# Interface chemistry of an antibody Fv designed against a bacterial MarR family transcriptional regulator

Target sequence: MSELSETEIEDKVLHYLSTVDMAKNRVVANAIGVEKALVDKAISRLAVADRIEYLYLGTSYIKLKGKP

Starting Fv sequence: VH: EVQLVESGGGLVQPGGSLRLSCAASGFTISTYTMHWVRQAPGKGLEWVGLISLRYGIIIYDPKFQDRATISADNSKNTAYLQMNSLRAEDTAVYYCARLRPSSFDYWGQGTLVTVSS VL: DIQMTQSPSSLSASVGDRVTITCRASRDIGILLNWYQQKPGKAPKVLIYYALKLEEGVPSRFSGSGSGTDYTLTISSLQPEDFATYYCLQFNGPTATFGQGTKVEIK

This is the structural model for those sequences.
């Protein structure tokens, strides 16, 4: 069991997003060093949990919920 | 209370132009993406495009890009859709809506555009 | 561009019936899918967002499910006010795309 748990990946996503205004999924995956498929699932879980939200500008960005 | 009111519809001859307005109250349009959606009589919903004043972005569905212009006037809290070179198939009710992440939570009542000789 | 295929195009049902409507996306759209209800002469009203989250004020008989390319709206026990047309909408591509709609009619 050397792989990151779902909770560990979610925590890394939230930490990274705390340092930027918004990001695309691939940028988050590259920044935290986790495979994009796993990050995409973590982002979806966080969005459903109201921890992050999407911003649609012809492509979807994610940001922490409650950021200006 | 949030409200959107479209206006500017009516009868237009083929080849003509029209400018539709979407007056917003209860919120500031610069803080949301504002969208135009149309519906031909008896048909489904069709997305036309969006404007984001905050991010300086305007996006159209490609089928409208040559003859539609979306704009906004923040001082009047109003978004606009200009349609040119109108045809019979452009006959529709035109709605404006605001996008909350990630849904259209408020819509106007719609304004009917009829393109006919 | 992402195509949304909605089925059925129409259905007839009775009060109390369980109704299921589906949308299929031409590619993976994740959870970026809404469901809307529209009654004649009215603007659409959002029911479900993020594929499965119920909008505030929407009755709990409505539910959404699915991810990836296949999505379902379920009405567990149809009420008289539910006779309407339903649309899915995706926001994952360079443009937003509605399904063609499903008209739910009284039997």
């Amino acid at each position: 069991m050397s792989e990151l748990s779902e909770t560990e990946i979610e925590d890394k996503v939230l930490h990274y997003l705390s340092t930027v205004d918004m990001a695309k999924n691939r940028v988050v995956a590259n920044a935290i060093g986790v495979e994009k498929a796993l990050v995409d699932k973590a982002i979806s879980r966080l969005a459903v949990a109201d921890r992050i939200e999407y911003l649609y500008l012809g492509t979807s960005y994610i940001k922490l919920k409650g950021k200006p | 209370e949030v409200q959107l009111v479209e206006s500017g519809g009516g009868l237009v001859q083929p080849g003509g132009s029209l400018r539709l307005s979407c007056a917003a109250s209860g919120f500031t349009i610069s803080t949301y993406t504002m969208h135009w959606v149309r519906q031909a009589p008896g048909k489904g919903l069709e997305w036309v495009g969006l404007i984001s004043l905050r991010y300086g972005i305007i996006i159209y569905d490609p089928k409208f890009q040559d003859r539609a212009t979306i704009s906004a006037d923040n001082s009047k809290n109003t978004a606009y859709l200009q349609m040119n070179s109108l045809r019979a198939e452009d006959t529709a009710v035109y709605y404006c809506a605001r996008l909350r992440p990630s849904s259209f939570d408020y819509w106007g009542q719609g304004t009917l555009v009829t393109v006919s000789s | 561009d992402i195509q949304m295929t909605q089925s059925p195009s129409s259905l007839s049902a009775s009060v109390g019936d369980r109704v299921t409507i589906t949308c299929r996306a031409s590619r993976d759209i994740g959870i970026l899918l809404n469901w809307y209800q529209q009654k004649p002469g009215k603007a659409p009203k959002v029911l479900i967002y993020y594929a499965l989250k119920l909008e505030e004020g929407v009755p709990s008989r409505f539910s959404g499910s699915g991810s990836g390319t296949d999505y379902t709206l379920t009405i567990s026990s149809l009420q008289p006010e539910d006779f309407a047309t339903y649309y899915c909408l995706q926001f994952n591509g360079p443009t937003a795309t509605f399904g063609q709609g499903t008209k739910v009619e009284i039997k």

The site centres on a target strand carrying Glu53, Tyr54, Leu55 and Tyr56, and the following loop at Leu57. VL covers Tyr54 and a neighbouring helix, VH covers Leu55 and Leu57, and both chains meet Tyr56. Binder residues are labelled VH or VL and numbered sequentially along each chain; unlabelled residues belong to the target.

Every structure and outcome described here is computed rather than measured. Each candidate is built on, and compared with, the best design so far, called the template.

## 1. VH L50T with VL K53F, G93R and P94S

These changes bring a large predicted loss. In the template, VL Lys53 forms a salt bridge with Asp50, which phenylalanine cannot do, while VH Leu50 and the backbone of VL Gly93 and Pro94 hold Tyr56. The candidate has no reliable pose, so the cause remains uncertain.

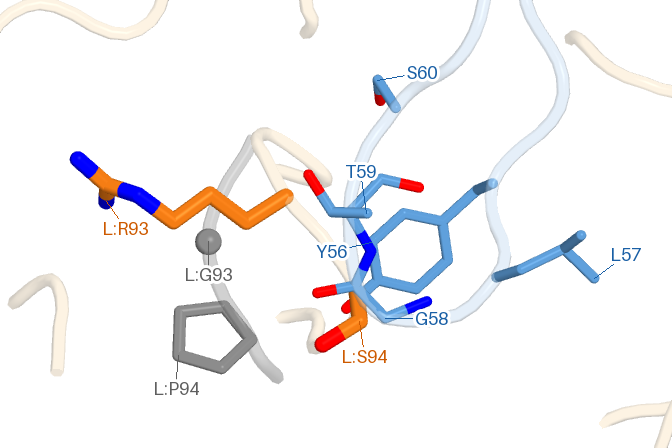
VL G93R and P94S overlaid on the template pose near Tyr56 to Ser60, with old side chains gray, new ones orange and target residues blue. Dashes in these pictures mark polar contacts in a single prediction; the text follows the consensus of the predictions, so the two can differ.

## 2. VH I57Y with VL L32Y, G93Y and T95N

The candidate ranks far lower. Originally, VH Ile57 rests against Leu57, VL Leu32 meets Tyr54, and the backbone of VL Gly93 and Thr95 hydrogen-bonds to Tyr56. The added tyrosines may crowd the interface, although no dependable structure confirms this.

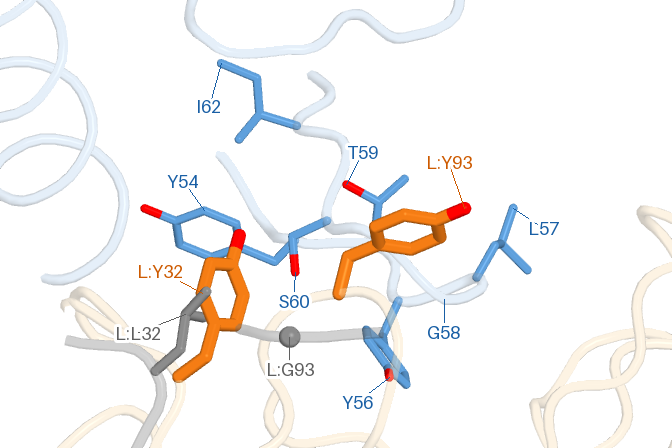
VL L32Y and G93Y on the template pose, near Tyr54, Tyr56 and Ser60.

## 3. VH R54K, I57V and P101R with VL G93K

This set is predicted to be strongly deleterious. It alters the VH contacts with Pro68, Leu57 and Glu53, respectively, and the VL glycine bonded to Tyr56. The Fv cannot be placed with confidence, and no single change can be blamed.

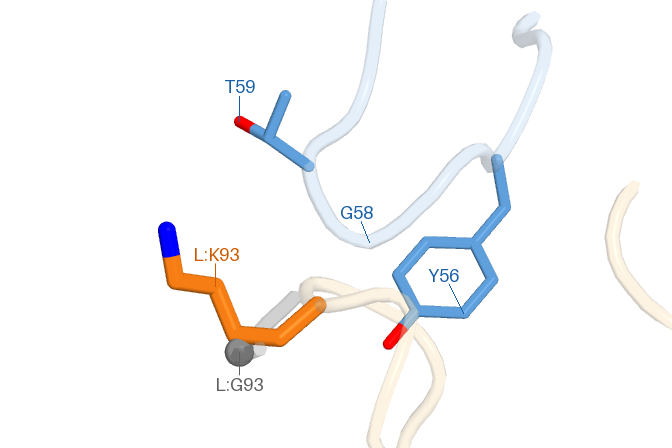
VL G93K on the template pose, beside Tyr56, Gly58 and Thr59.

## 4. VH H35L and P101K

The modelled interaction gets much weaker. In the template, VH His35 grazes Tyr56 and VH Pro101 lies against Glu53. Lysine might seem a suitable partner for that acid, but the new pose is too uncertain for contacts to explain the result.

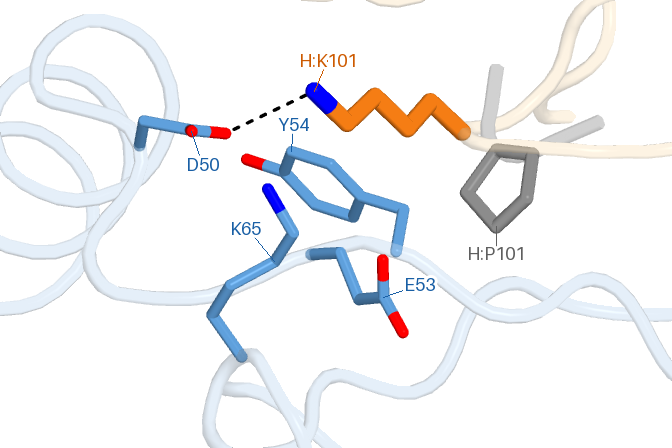
VH P101K with Asp50, Glu53, Tyr54 and Lys65.

## 5. VH P101T with VL F91G

The pair ranks lower. VL Phe91 had covered Tyr56 and VH Pro101 had met Glu53, whereas their replacements only skim the target. New hydrogen bonds form to Tyr54 and Ser60, but VL Gly93 loses its bond to Tyr56. Removing the phenyl ring plausibly leaves Tyr56 poorly supported.

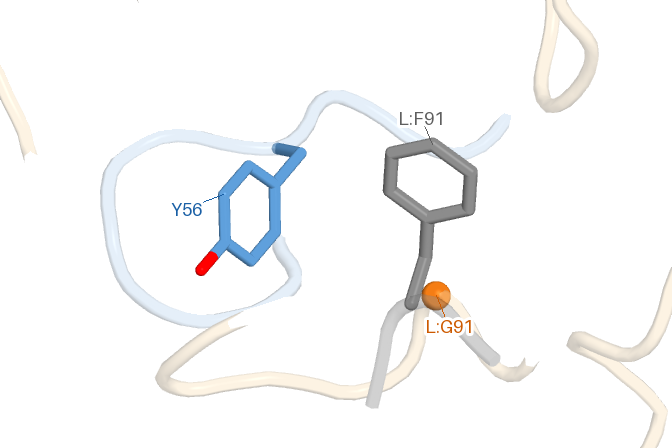
VL F91G beside Tyr56.

## 6. VH R54Y with VL Y50I, K53Y and P94R

A large predicted loss follows. The changes remove the VL Tyr50 ring from Ala47 and Tyr54, and the VL Lys53 charge from Asp50. Any relief of repulsion between VH Arg54 and Lys63 appears insufficient to compensate, though the new arrangement is unresolved.

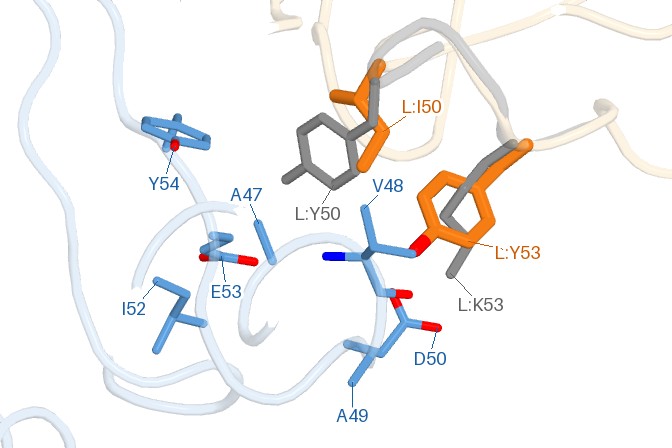
VL Y50I and K53Y on the template pose, near Ala47, Val48, Asp50 and Tyr54.

## 7. VH L50V and S102L with VL I31L and G93Y

This candidate ranks far below the template. The original residues surround the two target tyrosines: VH Leu50 and VL Gly93 at Tyr56, and VL Ile31 and, marginally, VH Ser102 at Tyr54. A poorer steric fit is possible, but no trustworthy pose emerges.

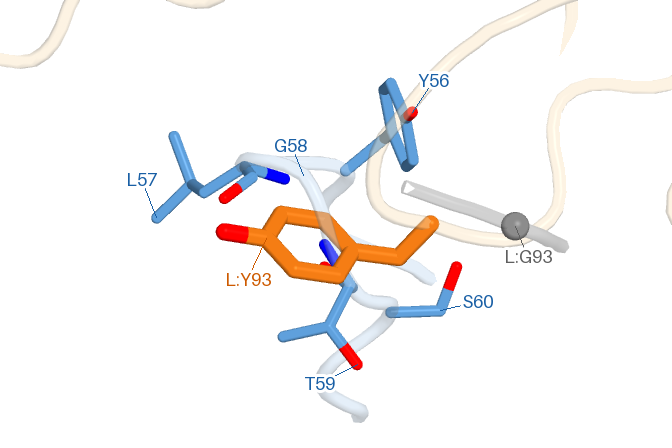
VL G93Y on the template pose, alongside Tyr56 to Ser60.

## 8. VH R54E with VL Y50N, G93D and P94S

The combination is predicted to be deleterious. VH Glu54 loses the arginine's bond to Pro68 and finds no stable partner, and VL Asn50 keeps Tyr54 but not Ala47. VL Asp93 and Ser94 add hydrogen bonds to Thr59 and Gly58, yet VL Ile31 leaves Tyr54 and VL Thr95 loses its bond to Tyr56. The new loop contacts apparently do not repay these losses.

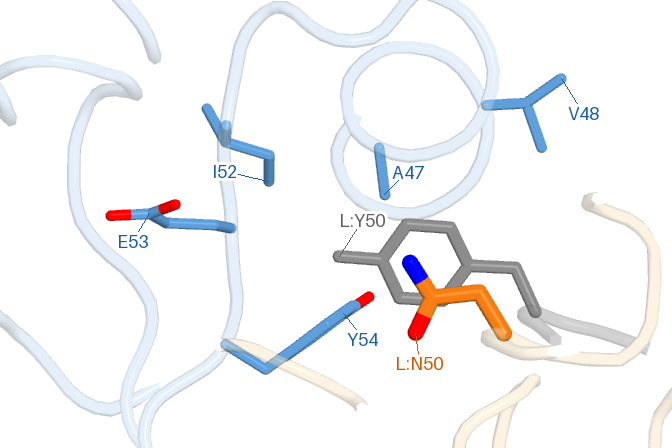
VL Y50N with Ala47, Val48 and Ile52 to Tyr54.

## 9. VH Y55N with VL I31A, L32V and G93Q

The modelled interaction weakens sharply. In the template, VH Tyr55 spans Met22, Leu55 and Leu57, while VL Ile31 and Leu32 both meet Tyr54. Smaller side chains would probably bury less of this nonpolar surface, although the candidate's own contacts cannot be established.

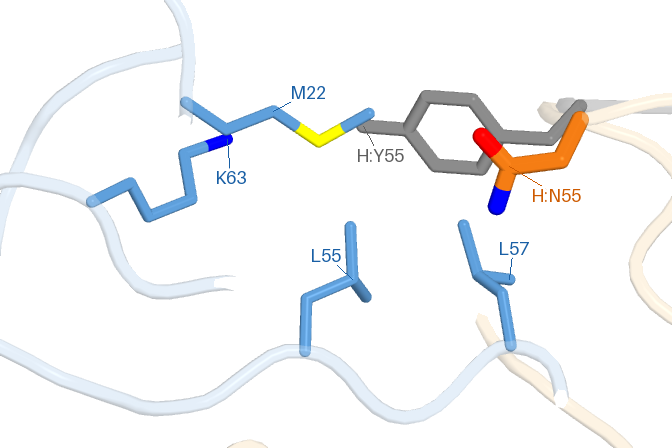
VH Y55N on the template pose, among Met22, Leu55, Leu57 and Lys63.

## 10. VH I59K and S102A with VL L32F and L52Y

The result is a predicted loss. VL Phe32 keeps Tyr54 and adds Ser60, VL Tyr52 stays on Val48, and VH Lys59 remains peripheral. VH Ala102 gives up a faint Tyr54 contact and VL Lys53 its packing against Val48, while VH Arg54 gains a salt bridge with Asp21. These mixed shifts offer no clear explanation.

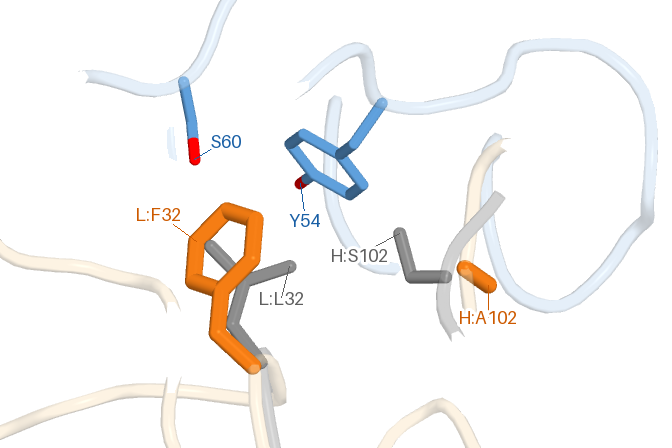
VL L32F and VH S102A beside Tyr54 and Ser60.

## 11. VH T33V and I57R

The pair yields a predicted gain and becomes the template. VH Thr33 hardly reached the target, whereas the similarly sized but nonpolar valine settles against Leu55 and Leu57. VH Arg57 preserves the isoleucine's packing against Leu57 and adds hydrogen bonds to that residue's backbone and to Tyr61.

Elsewhere, VH Arg54 and Tyr55 engage Asp21, and VH Arg100 pairs with Glu53 as VH Pro101 leaves it. Both the hydrophobic fit and the polar bonds may contribute; neither change is tested alone.

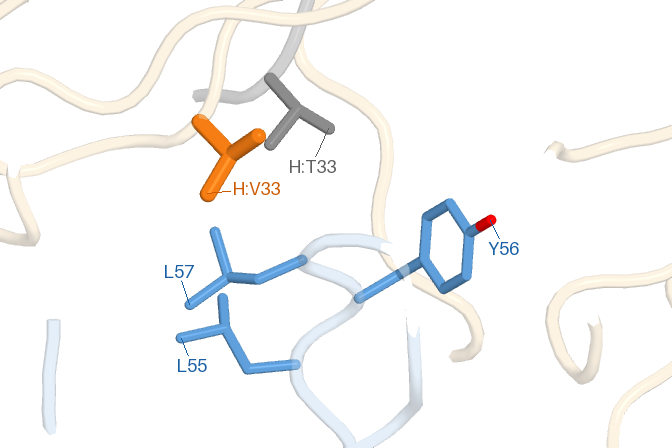
VH T33V beside Leu55, Tyr56 and Leu57.

## 12. VH I59F with VL Y49L

Against the new template, this candidate ranks far lower. VH Phe59 extends the existing Leu57 contact to Gly58, while the VL framework change removes a light touch on Asp50. The cost may be indirect: VH Arg57 loses its bond to Tyr61, and Tyr54 loses both VL Ile31 packing and its backbone bond with VL Tyr50.

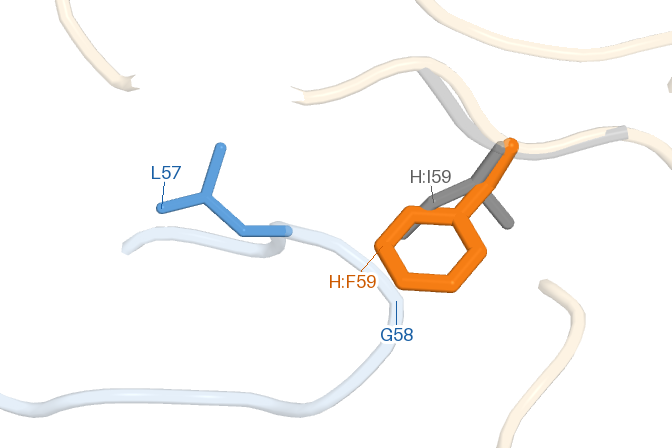
VH I59F beside Leu57 and Gly58.

## 13. VL N92S and A96P

These changes are predicted to be neutral and are not retained. VL Ser92, like the asparagine, makes only glancing contact. VL Pro96 exchanges a backbone hydrogen bond to Tyr56 for packing against it, perhaps an even trade.

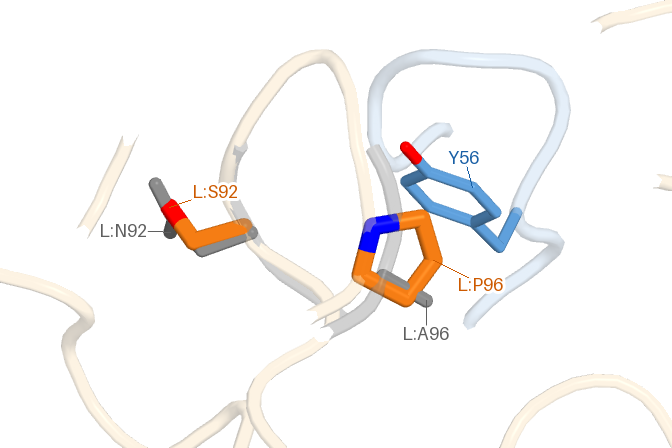
VL A96P and N92S with Tyr56.

## 14. VH P101R with VL F91L, N92S and P94S

The set is predicted to be beneficial, and all four changes enter the template. VH Arg101 lies against Glu53, where the proline had most recently met Tyr54 and Tyr56. Its charge may suit that acid, although no salt bridge between them appears.

VL Leu91 loses a backbone bond to Ser60 but, unlike the earlier glycine, maintains packing against Tyr56, now joined by VH Leu99. VL Ser94 preserves the backbone bond to Tyr56, and VL Ser92 stays marginal. VH P101R and VL P94S also occur in lower-ranking candidates, so the credit belongs to the combination.

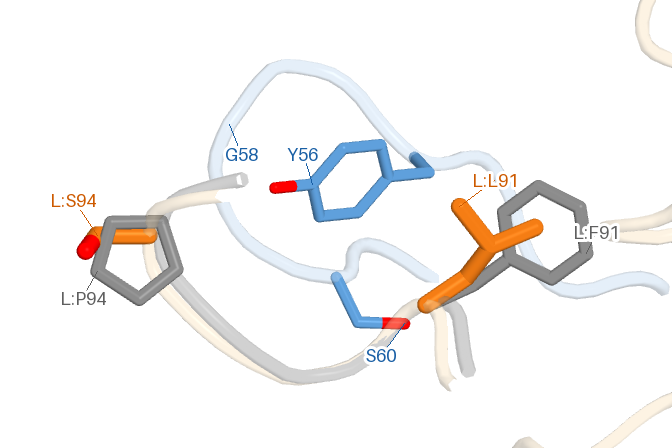
VL F91L and P94S with Tyr56, Gly58 and Ser60.

## 15. VH L50Y with VL Y50D

The modelled interaction becomes far weaker. In the template, VH Leu50 fits against Tyr56 and Leu57, and VL Tyr50 covers Ala47 and Tyr54 while bonding to the latter's backbone. Extra bulk at the first position and charge at the second could both interfere, but no credible pose is available.

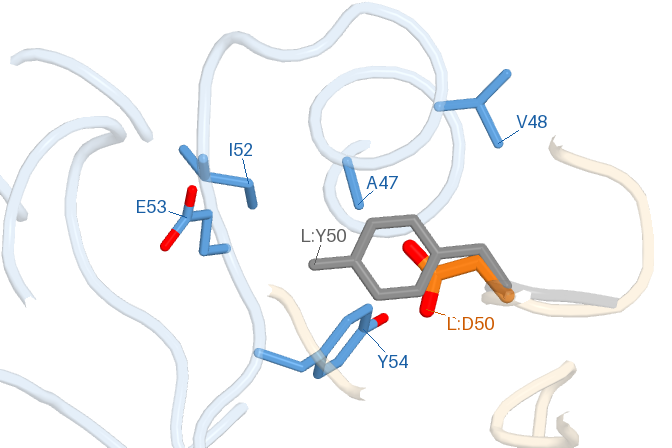
VL Y50D on the template pose, near Ala47, Glu53 and Tyr54.

## 16. VH Y55F and I59R with VL Y50R and L91I

This candidate shows a large predicted loss. VH Phe55 retains the nonpolar contacts but lacks the hydroxyl that bonded to Asp21 and Lys63, and the VH Arg54 salt bridge also disappears. VL Arg50 gains a salt bridge with Asp50 but leaves Ala47 and approaches the like-charged Lys65. VH Arg59 and VL Ile91 keep their predecessors' partners, suggesting that the disturbed polar contacts matter more.

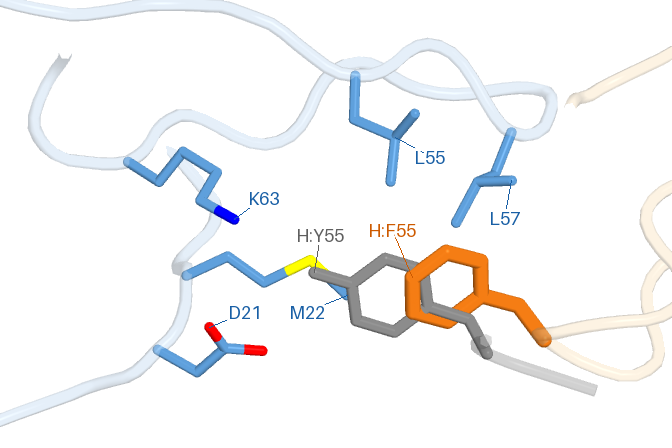
VH Y55F among Asp21, Met22, Leu55, Leu57 and Lys63.

## 17. VH L50Y with VL A96W

The pair is predicted to be highly deleterious. Both original residues border Tyr56, but the Fv now shifts, leaving VH Tyr50 without a consistent partner and VL Trp96 just brushing Arg51. VH contacts with Leu57 and Asp21 are lost as well. The space around Tyr56 probably cannot accommodate both larger rings.

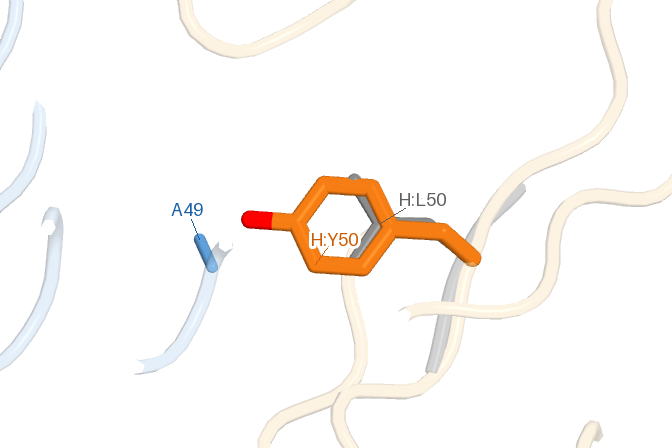
VH L50Y near Ala49, with the template Fv superimposed on the new pose.

## The resulting design and what the target favors

Candidate 14 is the best overall and ranks far higher than the starting Fv. It carries VH T33V, I57R and P101R with VL F91L, N92S and P94S.

Final Fv sequence: VH: EVQLVESGGGLVQPGGSLRLSCAASGFTISTYVMHWVRQAPGKGLEWVGLISLRYGRIIYDPKFQDRATISADNSKNTAYLQMNSLRAEDTAVYYCARLRRSSFDYWGQGTLVTVSS VL: DIQMTQSPSSLSASVGDRVTITCRASRDIGILLNWYQQKPGKAPKVLIYYALKLEEGVPSRFSGSGSGTDYTLTISSLQPEDFATYYCLQLSGSTATFGQGTKVEIK

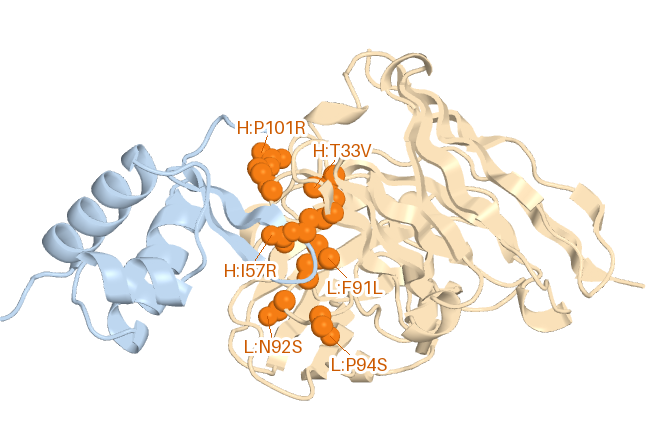
The final complex, with the target pale blue, the Fv pale orange and side chains that differ from the start as orange spheres.

The predictions favor enclosing Tyr56 with medium-sized nonpolar side chains, here VH Leu50, VH Leu99 and VL Leu91, while the backbone of VL positions 93 to 95 supplies hydrogen bonds. Tyr54 and the helix are best served by aliphatic VL Ile31, Leu32 and Leu52, aromatic VL Tyr50, and VL Lys53 as a donor to the Val48 backbone.

Around Leu57, the models prefer a small hydrophobe at VH 33 and side chains that combine reach with hydrogen bonding: VH Tyr55 and Arg54 at Asp21, and VH Arg57 at the loop backbone and Tyr61. VH Arg101 is accommodated beside Glu53.

The predictions argue against crowding Tyr56 with large rings, stripping the side chain from VL 91, or replacing VL Gly93, VL Tyr50 or VH Tyr55. Because every candidate combines changes, these preferences at individual positions remain inferences.